Researcher: The target is the nucleoid protein H-NS from Polaromonas.

Target sequence: MNELVKLRQQIAEMEKQAADLQKKNRPAVLAELREQMAAYGITAEELSRPAAKATKPKATLAKPAASPAKGKKPVVHSPAKYRGPQGQEWSGRGTAPKWLNDLLAGGKTREDFLIRQDTAA

Starting minibinder: SSLYEYDEMLAGYYGILNGMKNLLRDFKRLARKIERRAGGDPSARQEAALRELAQLIRNFNRHIKNTKAQIALVKALKAARAQ

Structure prediction before any mutation:
């Protein structure tokens, strides 16, 4: 158990080091990306656009979007553990829903939305 | 942007990646130690620790994936510059 406290501290330090490094390197990476896009004639609009023209979309620069697991199956046999301010519920299993992640980014915590369960000892 | 600058970026990211992998190894080792001591019948305290370790492992796999993506980007830019 004491090992978890040490690991949490090491995590925070590693996350800080990663963030500091990314902040330091970001201007140079952005400048090089702009140069490469200009050299290939690629515009920011092209990168943002779906591959609507391609009849063979495998040949485009289109990147798969990050896939939120939005297609939640109605496996609702698990009792809900968290309840949001708009009546959203989540069992606590799997990837956290978007409404919860948005609230956490806003400074709330999971404990703010935990459905009170009967005390088990 | 010089090739030396890219090499410095990569060295930094690889250092971060290695540190994350070492911590991930420690998470997994602690989880196995707790499971071994529980013998298939974990206490509530052991279950809570195992749940937290599982969450840390998932979060750290995400961090490792992101760091690998940064490395891949810098390597691609370096290769394009060096041709």
């Amino acid at each position: 158990m004491n090992e978890l406290v040490k690991l949490r501290q090491q995590i925070a330090e590693m996350e800080k080091q990663a963030a500091d490094l990314q902040k330091k390197n970001r201007p140079a990476v952005l400048a090089e990306l702009r140069e490469q896009m200009a050299a290939y004639g690629i515009t920011a609009e092209e990168l943002s656009r779906p591959a609507a023209k391609a009849t063979k979309p495998k040949a485009t620069l289109a990147k798969p979007a990050a896939s939120p697991a939005k297609g939640k199956k109605p496996v609702v046999h698990s009792p809900a553990k968290y309840r949001g301010p708009q009546g959203q519920e989540w069992s606590g299993r799997g990837t956290a829903p978007k409404w919860l992640n948005d609230l956490l980014a806003g400074g709330k915590t999971r404990e703010d939305f935990l459905i009170r369960q009967d005390t088990a000892a | 942007s010089s090739l030396y600058e890219y090499d410095e970026m990569l060295a930094g990211y690889y250092g971060i990646l290695n540190g994350m992998k070492n911590l991930l190894r420690d998470f997994k080792r602690l989880a196995r130690k707790i499971e071994r001591r529980a013998g298939g019948d974990p206490s509530a305290r052991q279950e809570a620790a195992l749940r937290e370790l599982a969450q840390l492992i998932r979060n750290f796999n995400r961090h490792i994936k992101n760091t690998k993506a940064q490395i891949a980007l810098v390597k691609a830019l370096k290769a394009a510059r060096a041709q």

Modeller: Every effect described rests on how a model scores a predicted interface, so structures and outcomes alike are computed, not measured.

Researcher: With the starting binder as the baseline, what does D26N+R81M do?

Modeller: That candidate scores below the baseline. Binder R81, on helix 2, forms salt bridges with target E32 and E35, while D26, on helix 1, only grazes target L7. The mutant cannot be placed reliably. Losing the charge pairs is a plausible cause, but neither mutation is isolated.

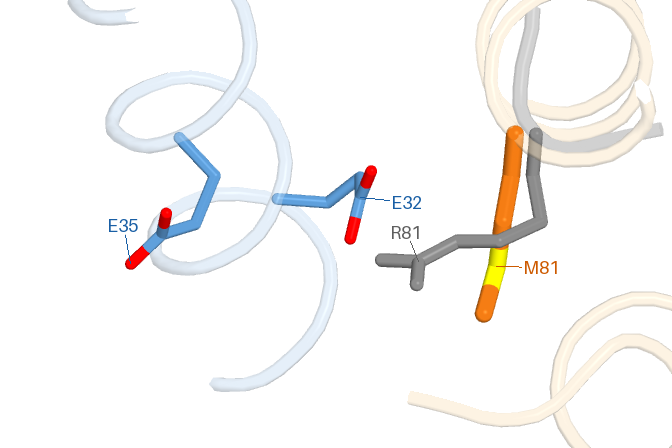
R81M beside target E32 and E35, with the old side chain gray, the new one orange and target residues blue. Here and below, any dashes link polar atoms that lie close in one sampled model; the discussion ignores those that don't recur across predictions.

Researcher: What about E52R, on helix 2?

Modeller: It is predicted to bind far more weakly. Binder E52 makes a salt bridge with target R8, and with arginine there, no dependable binding arrangement emerges. Reversing the charge probably turns attraction into repulsion.

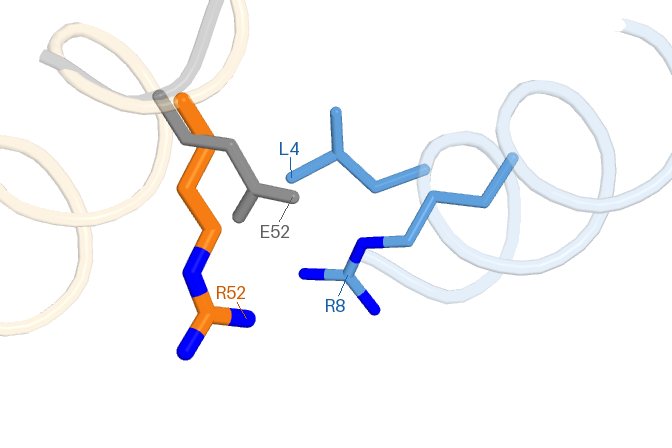
E52R laid onto the baseline pose, near target L4 and R8.

Researcher: And L77K+Q83K?

Modeller: The pair is predicted to be very damaging. Binder L77, on helix 2, rests against target E32 and L33, whereas the terminal loop residue Q83 hardly reaches target Y40. The candidate's placement is uncertain. Lysine may suit leucine's partly nonpolar site poorly, though Q83K could contribute.

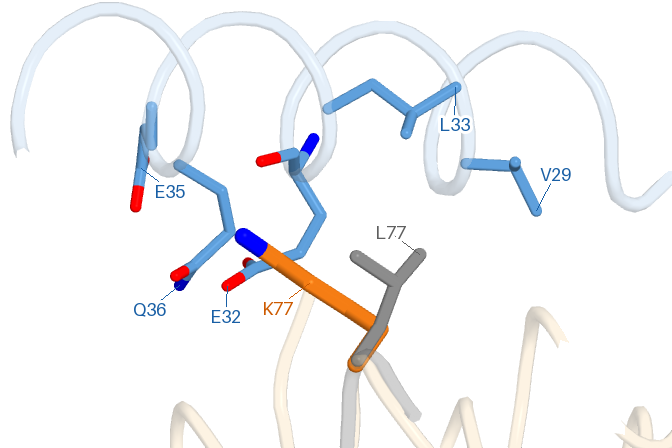
L77K laid onto the baseline pose, with target V29, E32, L33, E35 and Q36.

Researcher: How does F60L fare, in the middle of helix 2?

Modeller: It is predicted to bind more tightly and becomes the baseline. Leucine keeps phenylalanine's contact with target I11, and binder E52 gains packing against target R8. The smaller hydrophobic side chain may let the helices settle together better.

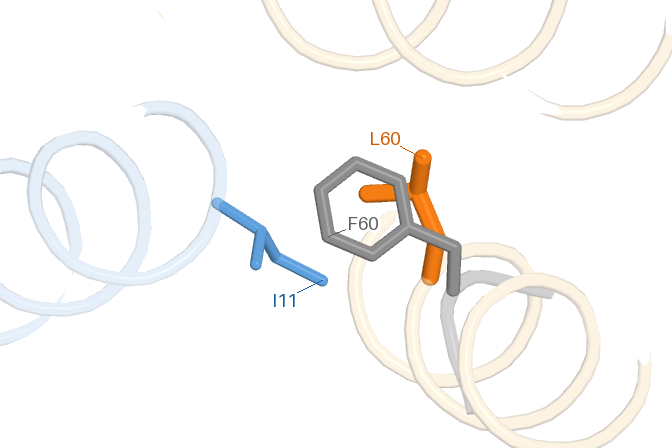
F60L next to target I11.

Researcher: What happens when L30Y+R81N is added?

Modeller: The result is inferior by the score. On helix 1, tyrosine retains leucine's contacts with target E3, L4 and L7 and adds a hydrogen bond to the backbone of target M1. Binder N81, however, only skims target E32 and Q36, giving up the salt bridges to E32 and E35. That loss may outweigh anything the tyrosine offers.

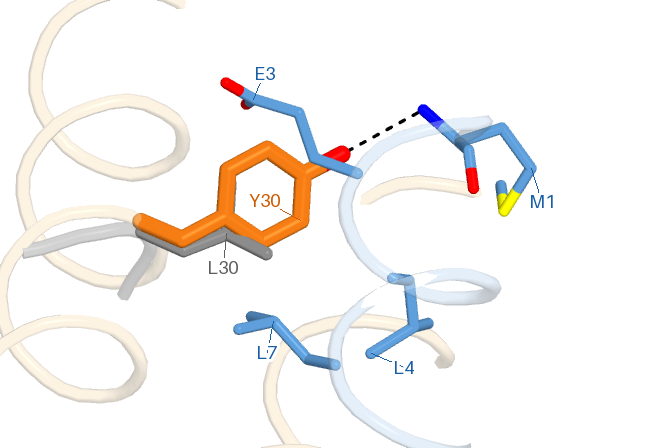
L30Y with target M1, E3, L4 and L7.

Researcher: What does G12P do in helix 1?

Modeller: It scores below the baseline. Proline lies against target L21, which glycine scarcely reaches, and binder I16 and A49 gain contacts with target L21 and M1, respectively. These gains do not explain the result. Proline lacks the backbone hydrogen-bond donor a helix uses, so it may strain the binder.

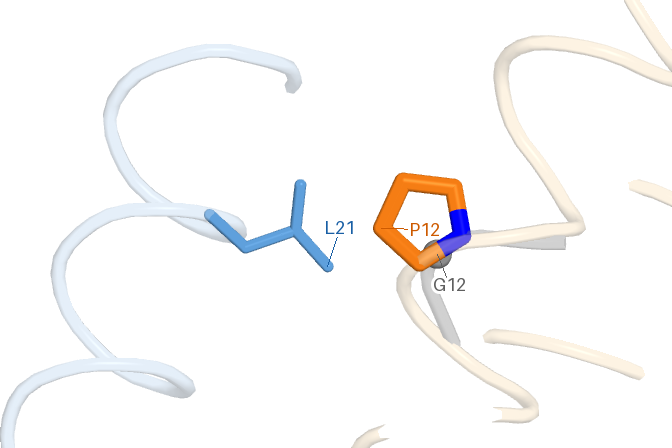
G12P near target L21, with the old binder laid onto the new pose.

Researcher: How about V74I+A80R, both on helix 2?

Modeller: This candidate is predicted to bind more weakly. Either residue at binder position 74 only brushes target V29. Binder A80 hardly meets target Q36, while arginine leans on Q36 and Y40 and hydrogen-bonds to Y40. Meanwhile, binder L77 loses target L33, so the new contacts may come at the expense of hydrophobic packing.

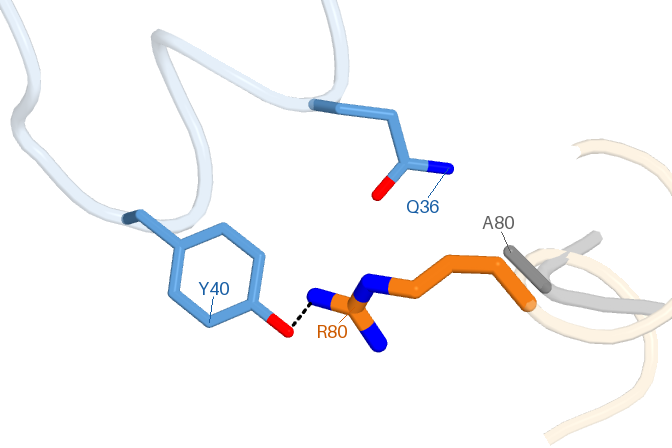
A80R beside target Q36 and Y40.

Researcher: And M20V+E52Y?

Modeller: It scores far below the baseline. Binder M20, on helix 1, contacts target M14, and E52 lies against target L4 and R8, pairing with the latter's charge. The new contacts are uncertain. Tyrosine cannot form that salt bridge, and valine is shorter and less suited to helices than methionine, so either could hurt.

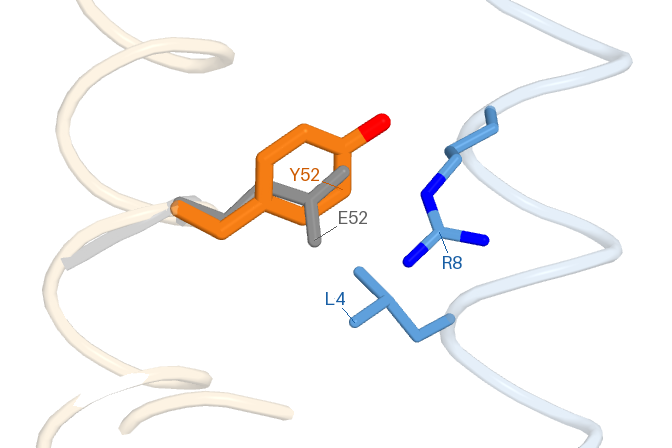
E52Y laid onto the baseline pose, near target L4 and R8.

Researcher: What is the effect of L73A, on helix 2?

Modeller: It is predicted to be very damaging. Binder L73 sits against target L33, while alanine keeps no consistent target contact. That contact alone may not explain so large a drop; leucine might also support the binder's own fold.

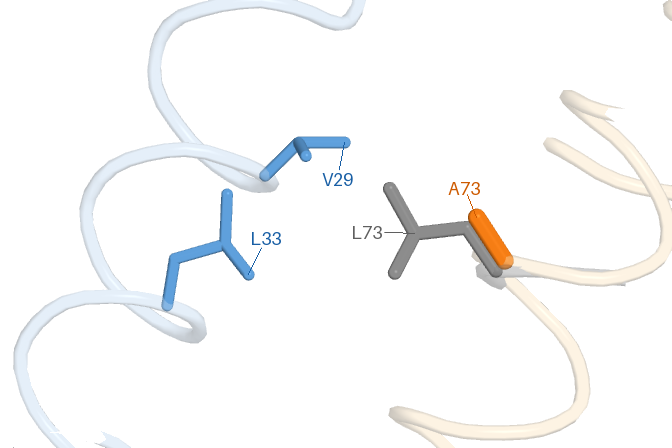
L73A with target V29 and L33.

Researcher: How does I16F+L77A compare?

Modeller: It is far inferior by the score. Binder I16, on helix 1, nestles among target M14, Q17 and A18, and binder L77 covers target E32 and L33. The model finds no convincing placement for the mutant. The ring could crowd the first site, or alanine could leave the second underfilled.

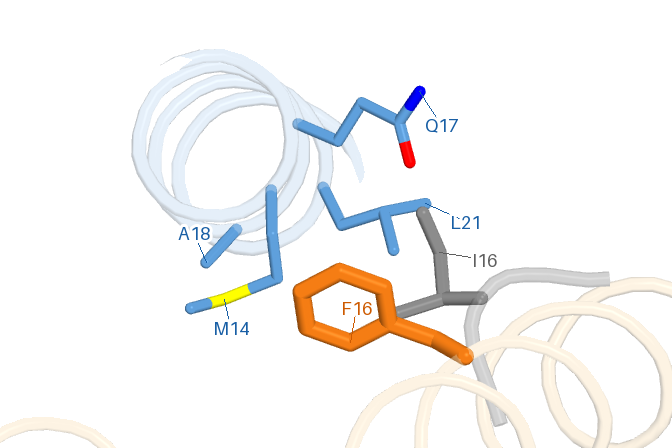
I16F with target M14, Q17, A18 and L21.

Researcher: What about M20F?

Modeller: It is predicted to be advantageous and joins F60L in the baseline. Methionine contacts target M14, whereas phenylalanine extends across M14, E15 and A18. The broad ring probably covers this stretch of helix more fully, with the small target A18 leaving it room.

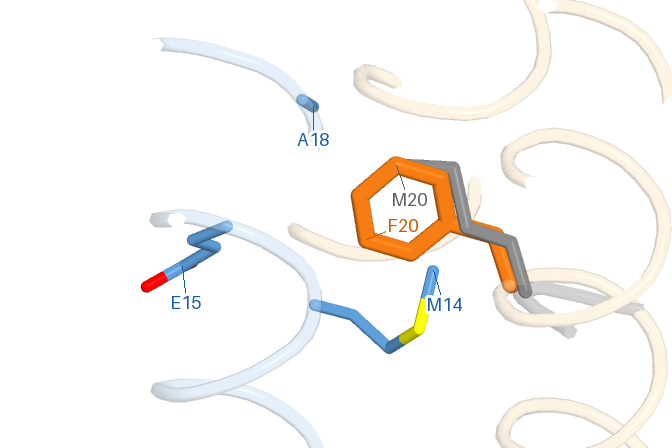
M20F near target M14, E15 and A18, with the old binder laid onto the new pose.

Researcher: And A80L?

Modeller: It scores about level, so the baseline stays. Leucine turns alanine's glancing contact with target Q36 into real packing, but binder L73 loses target L33. The changes may offset each other, or neither may matter much.

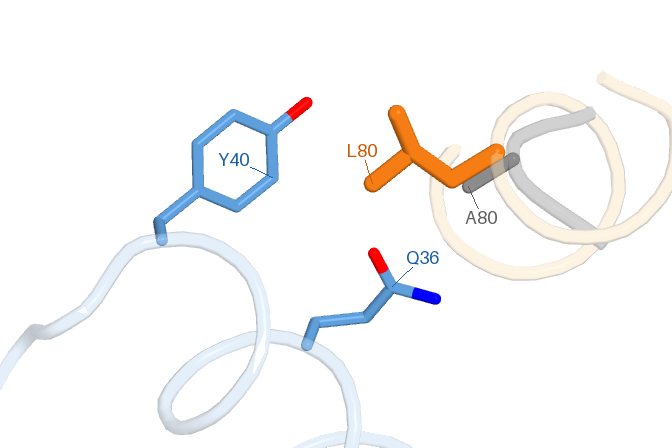
A80L beside target Q36 and Y40.

Researcher: What does L56Y+H63R do on helix 2?

Modeller: It is predicted to be tolerated, with no clear gain, and is not kept. Binder L56 lightly touches target L4, R8 and I11, while tyrosine rests firmly on R8 and I11. Binder R63 stays against target E15, exchanging histidine's hydrogen bond for a salt bridge. The contacts look richer and do not explain the unchanged score.

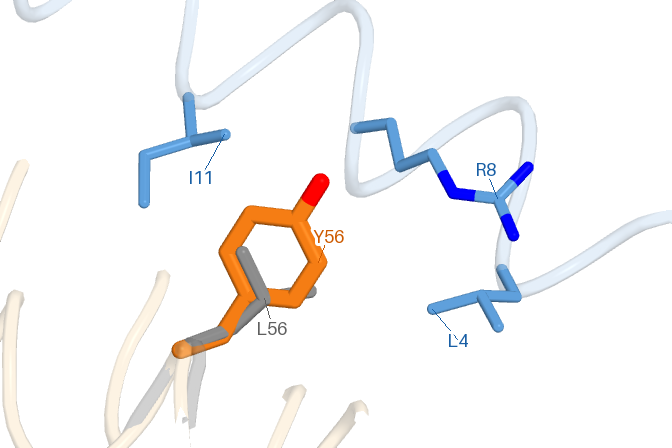
L56Y with target L4, R8 and I11.

Researcher: How about L30A+L60K?

Modeller: That candidate is predicted to bind far more weakly. Binder L30 covers target E3, L4 and L7, and binder L60 meets target I11; their replacements cannot be located with confidence. Alanine removes nonpolar surface and lysine brings charge to a hydrophobic site, so both are plausible causes.

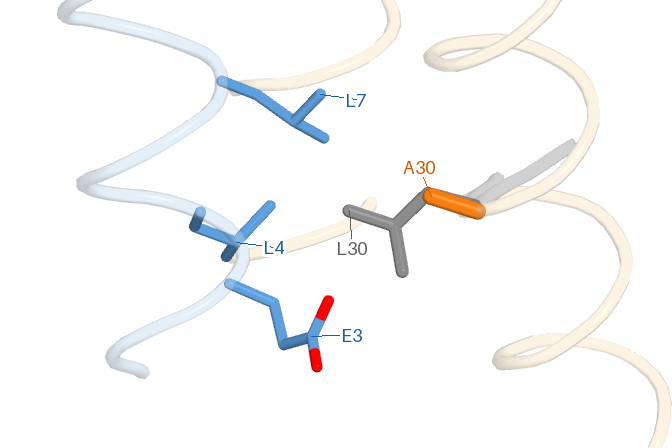
L30A near target E3, L4 and L7.

Researcher: And Y13L+F27A, both on helix 1?

Modeller: It scores above the baseline, and both mutations are carried forward. Binder L13 keeps tyrosine's contact with target L21 but lacks its hydrogen bond to N25. Binder F27 lies against target L7 and I11, whereas alanine just grazes L7.

Elsewhere, binder L56 gains packing with target I11. Binder L30 loses target L7, binder L73 loses target L33, and binder Q70 loses a hydrogen bond to target Q22. With mostly losses, the contacts do not explain the gain. Less bulk may improve the overall fit, but neither mutation can be credited alone.

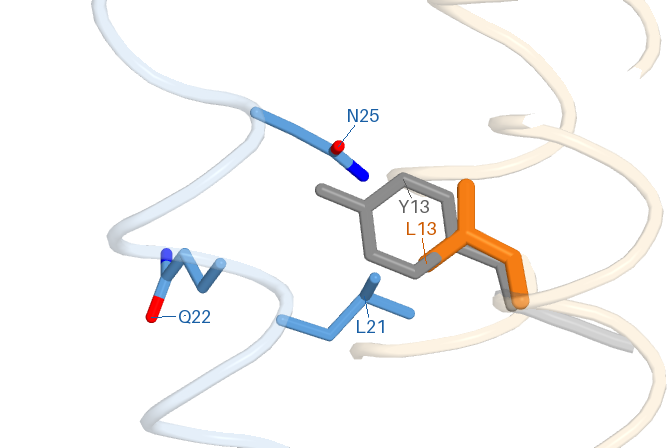
Y13L with target L21, Q22 and N25.

Researcher: What does L30F do on that baseline?

Modeller: It is predicted to bind about as tightly and is not adopted. Phenylalanine meets target E3 and L4 just as leucine does, so the ring appears to fit without adding anything.

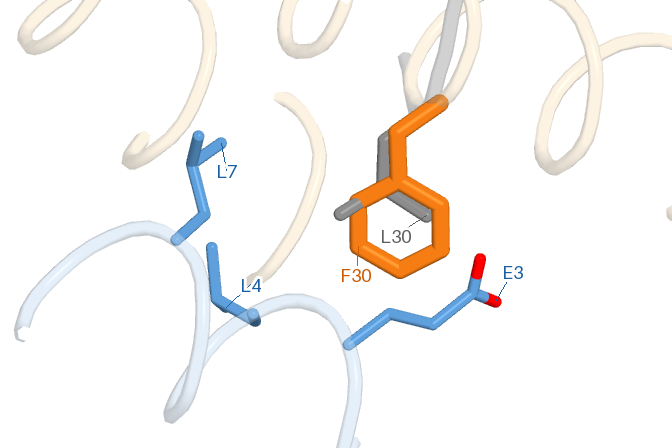
L30F beside target E3, L4 and L7.

Researcher: And L30H?

Modeller: It is equivalent by the score, so leucine stays. Histidine remains against target E3 and hydrogen-bonds to it, but gives up target L4. The polar contact may compensate for the lost hydrophobic one.

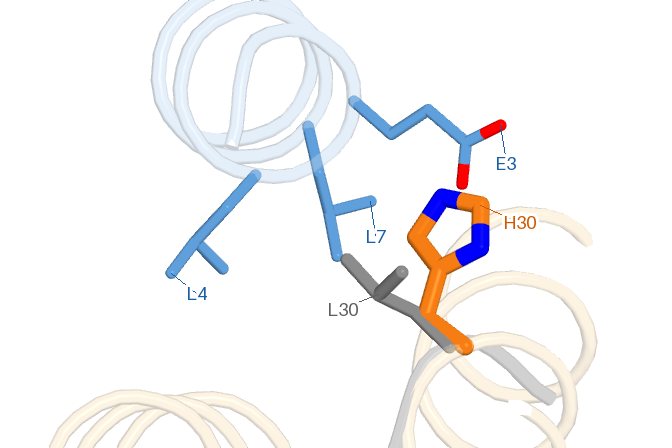
L30H near target E3, L4 and L7.

Researcher: Which candidate ranks highest overall?

Modeller: The one carrying Y13L+M20F+F27A+F60L. It scores far above the start, and its interface is predicted with confidence.

Its sequence: SSLYEYDEMLAGLYGILNGFKNLLRDAKRLARKIERRAGGDPSARQEAALRELAQLIRNLNRHIKNTKAQIALVKALKAARAQ

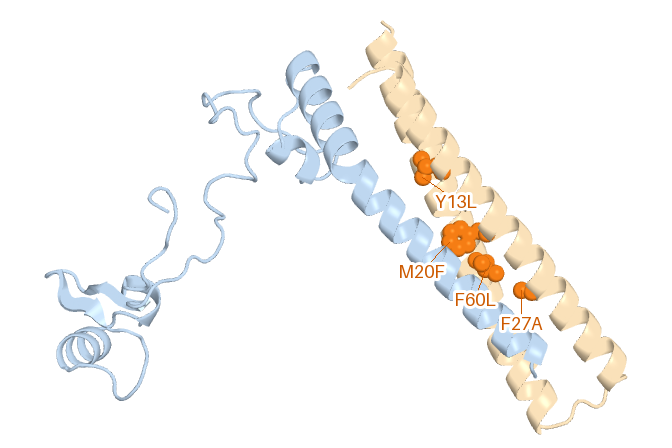
The whole final complex, with the target pale blue, the binder pale orange and the side chains that differ from the start as orange spheres.

Researcher: What does this target want from a binder?

Modeller: The predictions favor a well-fitted hydrophobic strip along its helix. On binder helix 1, I16 and an aromatic F20 cover the region of target M14 and A18, flanked by L13 on target L21 and L23 on target Q10, I11 and M14. On helix 2, L53 meets target L4, while L56 and L60 meet target I11. Bigger is not always better: leucine outscores phenylalanine at 60, and the smaller L13 and A27 are favored together.

They also favor polar partners for the target's charges. The clearest case is acidic binder E52 opposite target R8. Basic R81 opposite target E32 and E35 also looks useful, though that evidence comes from paired mutations. Binder K33, H63 and Y6 engage target E3, E15 and E32, respectively. Binder position 30 is more permissive, accepting leucine, phenylalanine or histidine in the final design.

The predictions argue against reversing the charge at binder position 52, putting proline at 12, or trimming L73 to alanine, even though L73 no longer packs against the target in the final design. Less directly, they disfavor lysine at 60 or 77 and alanine at 77. Extra contacts alone do not guarantee tighter predicted binding.